# Minibinder mutations against a DUF952 protein

A methionine on one of the target's helices offered a flexible, nonpolar side chain to the binder, in a site that also included strand isoleucines and a hydrophobic C-terminal loop. The target was a DUF952 domain-containing protein from Flavobacteriaceae. Nothing here was measured at the bench: the structures and binding outcomes are all predictions.

Target sequence: MVLYEYMRLSDPQQWNELCNNGQIITHFASIDCKYSLYGLHKFIVEVELCITTDKIIGKKPFVETHAMEKYLGNFNIN

Starting minibinder: SASAWIIKLYAKKIVELMQQGKLGKLQKKAKNFKKMSKKERKELIREILSHFGDFQDKVIDDITDEVIRIVKNQ

Predicted structure:
Amino acid sequence: MVLYEYMRLSDPQQWNELCNNGQIITHFASIDCKYSLYGLHKFIVEVELCITTDKIIGKKPFVETHAMEKYLGNFNIN
Amino acid sequence: SASAWIIKLYAKKIVELMQQGKLGKLQKKAKNFKKMSKKERKELIREILSHFGDFQDKVIDDITDEVIRIVKNQ
């Protein structure tokens, strides 16, 4: 399944596909928000969670390196 | 696969930081990367990656292998 085909699925079908075939890559948390990155087929699904409730706010499928800037910026080792 | 794509992205970022001397206290250790054992390389990569997120061990392995590949081709 390619990204375009995934994006045409209904929201429940997208969640079912992610739950069945997704691979967790990493989790990222900041003061205001929490994200989980999943590998799925040949694309990424970013899942956003509410930092206080852990309830799912949404998901965003993508393949673009620009979309990864929030995960790759602000590297700071003292 | 998508996992392969993201593994390459993180590996390239790590190599970039190593080349630019931007690993802070880890930089001295990173200068010895080519002389490290596979286990030592993985532990360094794990420590670097801990600043980007909480990574699965299998993903750390794959990123480490890709960093090794990039460094060997330079």
């Amino acid at each position: 399944m390619v990204l375009y085909e995934y994006m045409r699925l209904s929201d429940p079908q997208q969640w079912n596909e992610l739950c069945n075939n997704g691979q967790i890559i990493t989790h990222f948390a900041s003061i205001d928000c929490k994200y989980s990155l999943y590998g799925l087929h040949k694309f990424i699904v970013e899942v956003e969670l509410c930092i206080t409730t852990d309830k799912i706010i949404g998901k965003k499928p993508f393949v673009e390196t620009h979309a990864m800037e929030k995960y790759l910026g602000n590297f700071n080792i003292n | 696969s998508a996992s392969a794509w993201i593994i390459k992205l993180y590996a390239k970022k790590i190599v970039e930081l190593m080349q630019q001397g931007k690993l802070g206290k880890l930089q001295k250790k990173a200068k010895n990367f080519k002389k490290m054992s596979k286990k030592e390389r993985k532990e360094l990569i794990r420590e670097i990656l801990s600043h980007f997120g909480d990574f699965q061990d299998k993903v750390i392995d794959d990123i480490t292998d890709e960093v090794i590949r990039i460094v060997k081709n330079q």

In the starting model, binder Trp5, Ile6, Leu9 and Tyr10, all on helix 1, gathered around that methionine, target Met68. Binder Leu17, Leu26, Ile48, His51 and Phe52 met the target's loop at Phe75 or Ile77, while binder residues 54 to 56 ran alongside the target strand from Ile24 to His27.

All mutations were in the binder. Each trial was built on and compared with the reference, the best design up to that point.

## Trial 1: p.Trp5Lys and p.Tyr10Leu

Both mutations fell in helix 1, where Trp5 lay against target Ile44, Val63, Thr65 and Met68, and Tyr10 against target Met68 and Leu72. Predicted affinity was lower, and the starting design remained the reference. The variant could not be placed reliably on the target. A charge on a largely nonpolar patch and the loss of the tyrosine ring were both plausible causes.

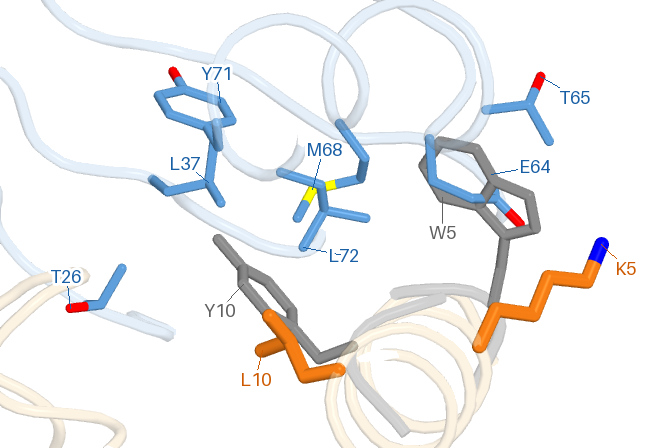
Binder p.Trp5Lys and p.Tyr10Leu near target Thr65, Met68 and Leu72, with old side chains gray, new ones orange and target residues blue. The close-ups each come from a single predicted structure, whose polar contacts are dashed; some don't hold up in repeat predictions, and the text doesn't count them.

## Trial 2: p.Leu23Met and p.Lys58Leu

The binder's loop residue Leu23 only grazed target Phe75 and Ile77, and Lys58 on helix 4 just brushed target Gln23. Predicted affinity was essentially unchanged, so neither mutation was kept. Met23 settled against target Ile77, while Leu58 made no lasting contact. Trading one nonpolar side chain for another at the rim apparently added little.

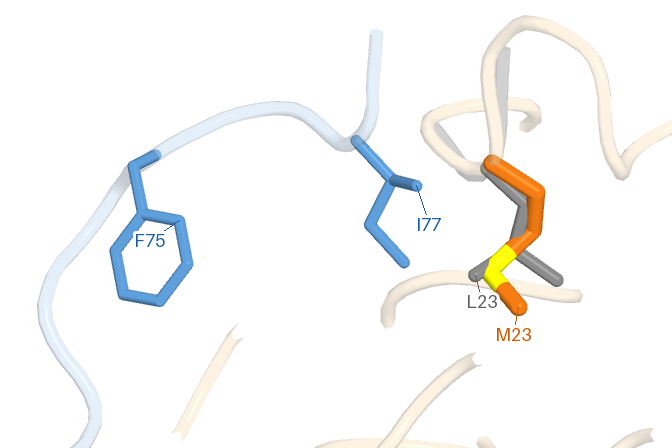
Binder p.Leu23Met beside target Phe75 and Ile77.

## Trial 3: p.Tyr10Leu and p.Asp62Gln

Binder Tyr10 covered target Met68 and Leu72, whereas Asp62 on helix 4 had no consistent partner. The pair lowered predicted affinity and was dropped. No dependable binding mode emerged. Suspicion fell mainly on position 10, since leucine lacks the reach and flat face of tyrosine, although removing the charge at position 62 could also have mattered.

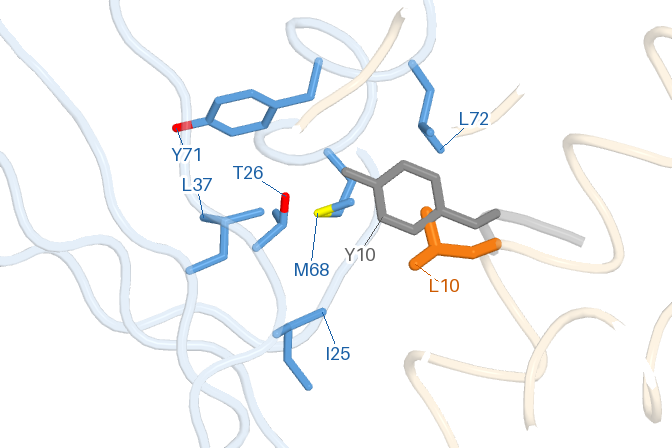
Binder p.Tyr10Leu among target Ile25, Met68, Tyr71 and Leu72.

## Trial 4: p.Ile6Glu and p.Tyr10Leu

Binder Ile6 sat between target Ile25, Ile44 and Met68, and was replaced along with Tyr10, its neighbour on that methionine. The variant came out lower in predicted affinity and was discarded. Its position on the target was uncertain. Burying a carboxylate among nonpolar side chains is costly, which probably compounded any loss at position 10.

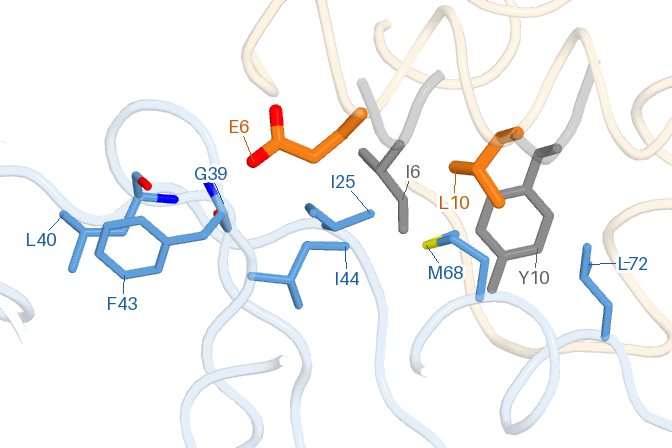
Binder p.Ile6Glu and p.Tyr10Leu with target Ile25, Ile44, Met68 and Leu72.

## Trial 5: p.Ile6Ala, p.Tyr10Leu and p.His51Glu

This trial changed binder Ile6 and Tyr10, both touching target Met68, and His51 on helix 3, which rested on target Ile77. Again predicted affinity was lower, leaving the reference in place. The modelled complex was too uncertain to read. Alanine may have left a cavity, and glutamate may have suited the hydrophobic loop poorly, but the effects could not be separated.

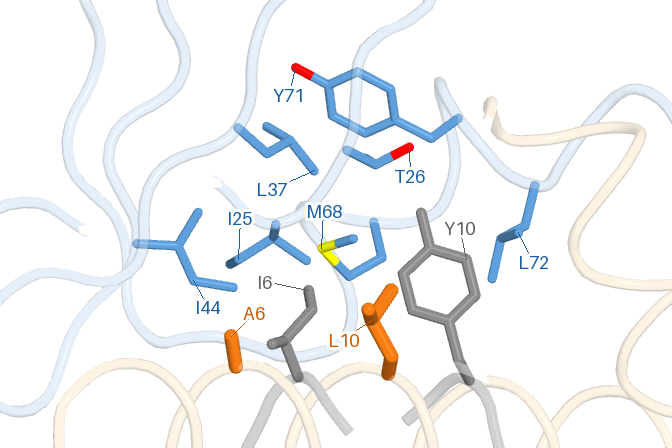
Binder p.Ile6Ala and p.Tyr10Leu facing target Ile25, Leu37, Ile44 and Met68.

## Trial 6: p.Ala2Leu and p.Tyr10Asn

Binder Ala2 made a backbone hydrogen bond with target His41 and nestled against His41, Lys42 and Phe43; binder Tyr10 lay on target Met68 and Leu72. Replacing both gave lower predicted affinity, and neither change was retained. No clear contacts could be assigned. Small, polar asparagine seemed a poor substitute for an aromatic ring, and leucine may have crowded the N-terminal contact.

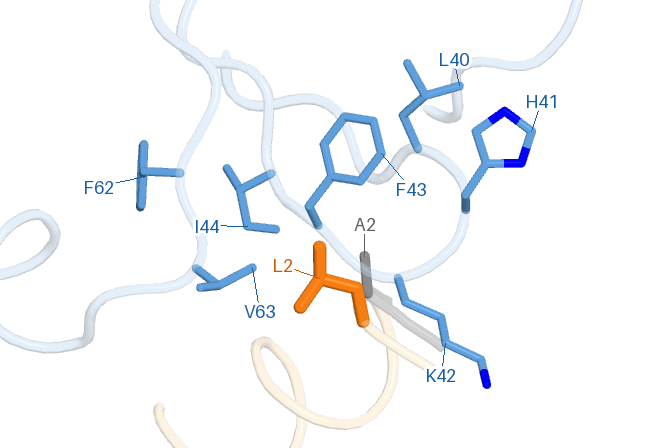
Binder p.Ala2Leu, overlaid on the earlier design's pose, near target His41, Lys42 and Phe43.

## Trial 7: p.Ala2Phe, p.Trp5Lys and p.Tyr10Leu

These mutations replaced binder Ala2, beside the target's His41 loop, and the two aromatic residues on target Met68. With predicted affinity lower, the starting design stayed the reference. No trustworthy arrangement of the chains was found. The phenylalanine evidently failed to rescue the pair from trial 1, though its own effect was unclear.

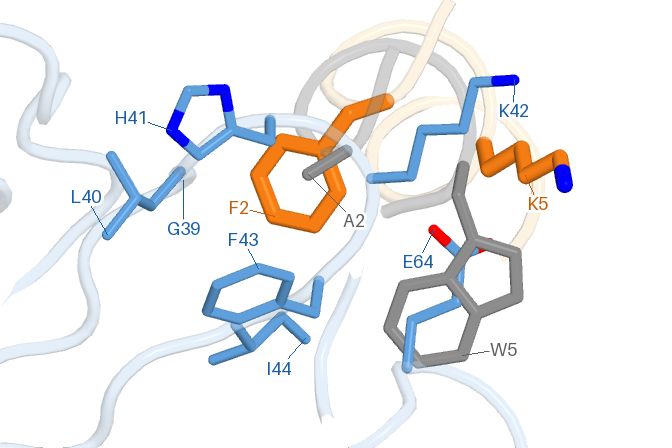
Binder p.Ala2Phe and p.Trp5Lys beside target His41, Lys42, Phe43 and Ile44.

## Trial 8: p.Gln56Pro and p.Asp62Glu

Binder Gln56, in the loop before helix 4, leaned on target Ile24, while binder Asp62 made no regular contact. Predicted affinity was higher, and this variant became the reference.

Pro56 kept the contact with target Ile24, and Glu62 formed a hydrogen bond to target Gln23; binder Trp5 lost touch with target Val63. Proline restricts the backbone and may have steadied the loop, while glutamate's extra methylene probably supplied reach that aspartate lacked. Either or both could have produced the gain.

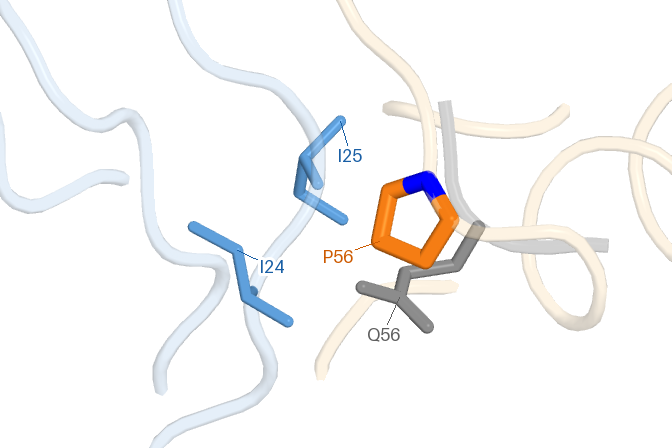
Binder p.Gln56Pro next to target Ile24 and Ile25.

## Trial 9: p.Ala2Phe and p.Ile48Leu

In the new reference, binder Ala2 touched target Leu40 and His41, and Ile48 on helix 3 touched target Phe75 and Ile77. The result was lower predicted affinity, so both mutations were set aside. The binder had no convincing placement. Phenylalanine may have been too bulky at position 2, or leucine's different branching may have disturbed the fit against the target's loop.

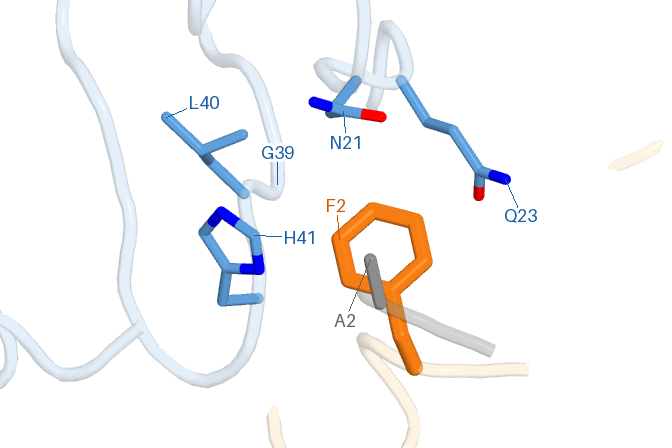
Binder p.Ala2Phe near target Gln23, Leu40 and His41.

## Trial 10: p.Ala2Glu and p.Asp54Ala

Binder Ala2 still lay against target Leu40 and His41, and binder Asp54 formed backbone hydrogen bonds with target Thr26 and His27. Together the mutations gave higher predicted affinity, and both entered the reference.

Glu2 touched target His41 and hydrogen bonded to it. Ala54 preserved both backbone bonds, which evidently did not need the aspartate side chain. Binder Ile48 slipped off target Ile77, and binder Val59 off target Ile25. The benefit may have come from the new polar contact, from removing a charge beside the strand, or from both.

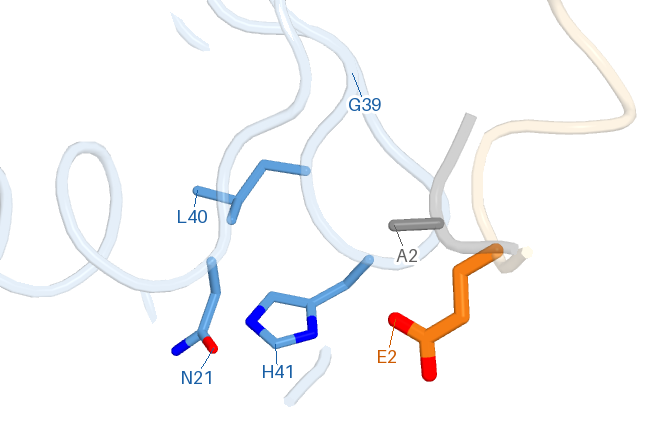
Binder p.Ala2Glu with target Asn21, Leu40 and His41.

## Trial 11: p.Tyr10Ile and p.Gly53His

Binder Tyr10 now rested on target Leu72, and the binder's loop residue Gly53 skimmed target Thr26, His27 and Phe28. Predicted affinity was far lower, and the reference stood. No credible complex resulted. Isoleucine probably could not replace the ring, and histidine may have crowded the strand or strained a turn that relied on glycine's flexibility.

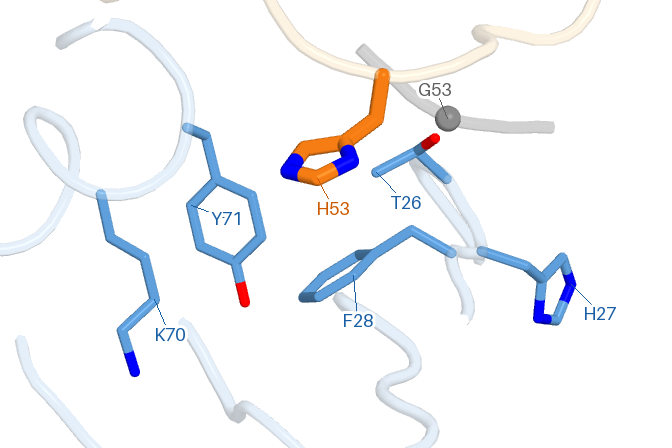
Binder p.Gly53His near target Thr26, His27, Phe28 and Tyr71.

## Trial 12: p.Trp5Leu, p.Lys25Phe and p.Leu44Phe

At this stage binder Trp5 contacted target Lys42, Phe43 and Ile44, and the binder's loop residue Lys25 contacted target Asn78. Binder Leu44, on helix 3, had no persistent target contact. Predicted affinity was far higher, and all three mutations were carried forward.

Leu5 sat against target Ile44 and Phe25 against target Ile77, while binder Phe44 stayed out of the interface. Binder Ile7 and Val59 gained contact with target Ile25, and binder Leu9 with target Thr65. In exchange, binder Glu2 and Pro56 stopped resting on target His41 and Ile24, respectively, and binder Ser3 lost its hydrogen bond to target Gln23.

The smaller leucine may have let helix 1 seat more closely, while Phe25 gave the hydrophobic loop a nonpolar partner. Phe44 could have acted through the binder's own core. None was tested alone.

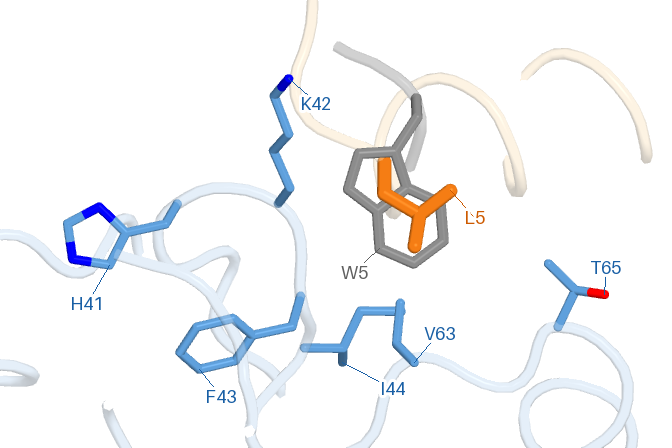
Binder p.Trp5Leu beside target Lys42, Phe43, Ile44 and Val63.

## Trial 13: p.Ile6Val, p.Ile7Pro and p.Glu62Ala

Binder Ile6 fitted among target Ile25, Leu37, Ile44 and Met68; binder Ile7 touched target Ile25, and binder Glu62 bonded to target Gln23. The variant had much lower predicted affinity and was not kept. Its contacts could not be established. Proline likely disrupted helix 1, while valine would fill less of the pocket and alanine could not make the side-chain hydrogen bond.

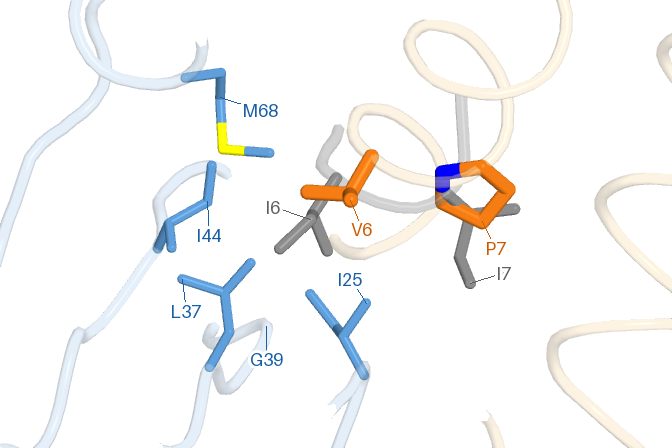
Binder p.Ile6Val and p.Ile7Pro among target Ile25, Leu37, Ile44 and Met68.

## Trial 14: p.Ala54Ser and p.Phe55Thr

Binder Ala54 held the backbone bonds to target Thr26 and His27, and binder Phe55 covered target Ile25 and Thr26. Predicted affinity ended up far lower, so the reference was retained. The chains found no well-defined fit. Since serine could in principle make the same backbone bonds, losing the phenyl ring seemed the likelier cause.

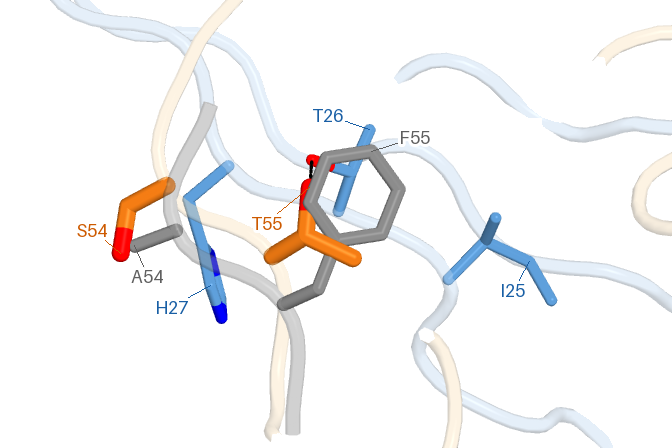
Binder p.Ala54Ser and p.Phe55Thr along target Ile25, Thr26 and His27.

## Trial 15: p.Leu5Lys and p.Phe55Leu

Binder Leu5 lay on target Ile44, and binder Phe55 on target Ile25 and Thr26. Changing them left predicted affinity much lower, and neither mutation was adopted. The binding geometry was unresolved. As in earlier trials, lysine at position 5 may have put a charge against nonpolar surface, and leucine may have covered the strand less well than phenylalanine.

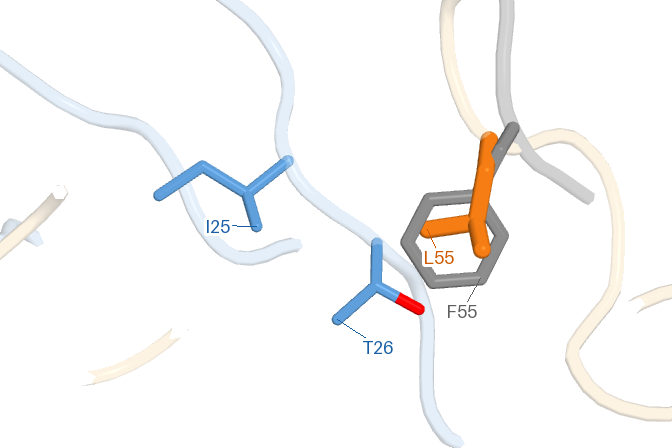
Binder p.Phe55Leu against target Ile25 and Thr26.

## Trial 16: p.Tyr10Asn and p.Ala54Thr

Binder Tyr10 now bridged target Ile25, Met68 and Leu72, while binder Ala54 paired with target Thr26 and His27. Far lower predicted affinity followed, and the reference was unchanged. No reliable model of the interface was obtained. Asparagine probably broke the nonpolar bridge between strand and helix, although branched threonine could also have distorted the binder's loop.

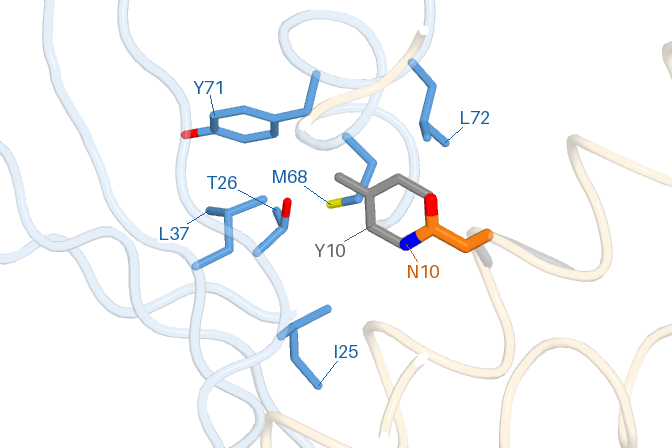
Binder p.Tyr10Asn, overlaid on the earlier design's pose, near target Ile25, Met68 and Leu72.

## The resulting design

The best design was that of trial 12, with far higher predicted affinity than the start. It carried p.Ala2Glu, p.Trp5Leu, p.Lys25Phe, p.Leu44Phe, p.Asp54Ala, p.Gln56Pro and p.Asp62Glu.

Final sequence: SESALIIKLYAKKIVELMQQGKLGFLQKKAKNFKKMSKKERKEFIREILSHFGAFPDKVIDEITDEVIRIVKNQ

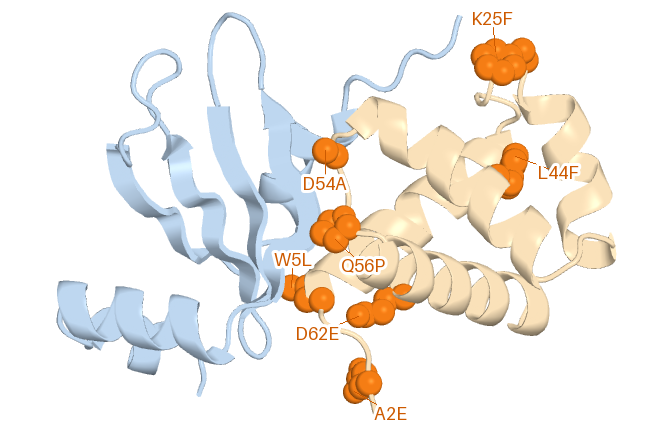
The whole final complex, with the target pale blue, the binder pale orange and side chains that differ from the start as orange spheres.

## What the predictions favored

The predictions favored a nonpolar face on helix 1 against target Ile25, Leu37, Ile44, Met68 and Leu72: leucine at binder positions 5 and 9, isoleucine at 6 and 7, and tyrosine at 10. Every variant lacking that tyrosine had lower predicted affinity, though each also carried other mutations.

Along the target strand, the favored binder combined backbone hydrogen bonds from Ala54 with an aromatic ring at 55, proline at 56 and a glutamate at 62 that reached target Gln23. Target Phe75 and Ile77 were matched by mostly nonpolar partners: binder Leu17, Leu23, Phe25, Leu26, Ile48, His51 and Phe52.

The changes to avoid, all inferred from combined mutations, were charge at binder positions 5 or 6, a smaller side chain at 6, proline within helix 1, large nonpolar residues at 2, bulk at 53, and loss of the rings at 10 or 55.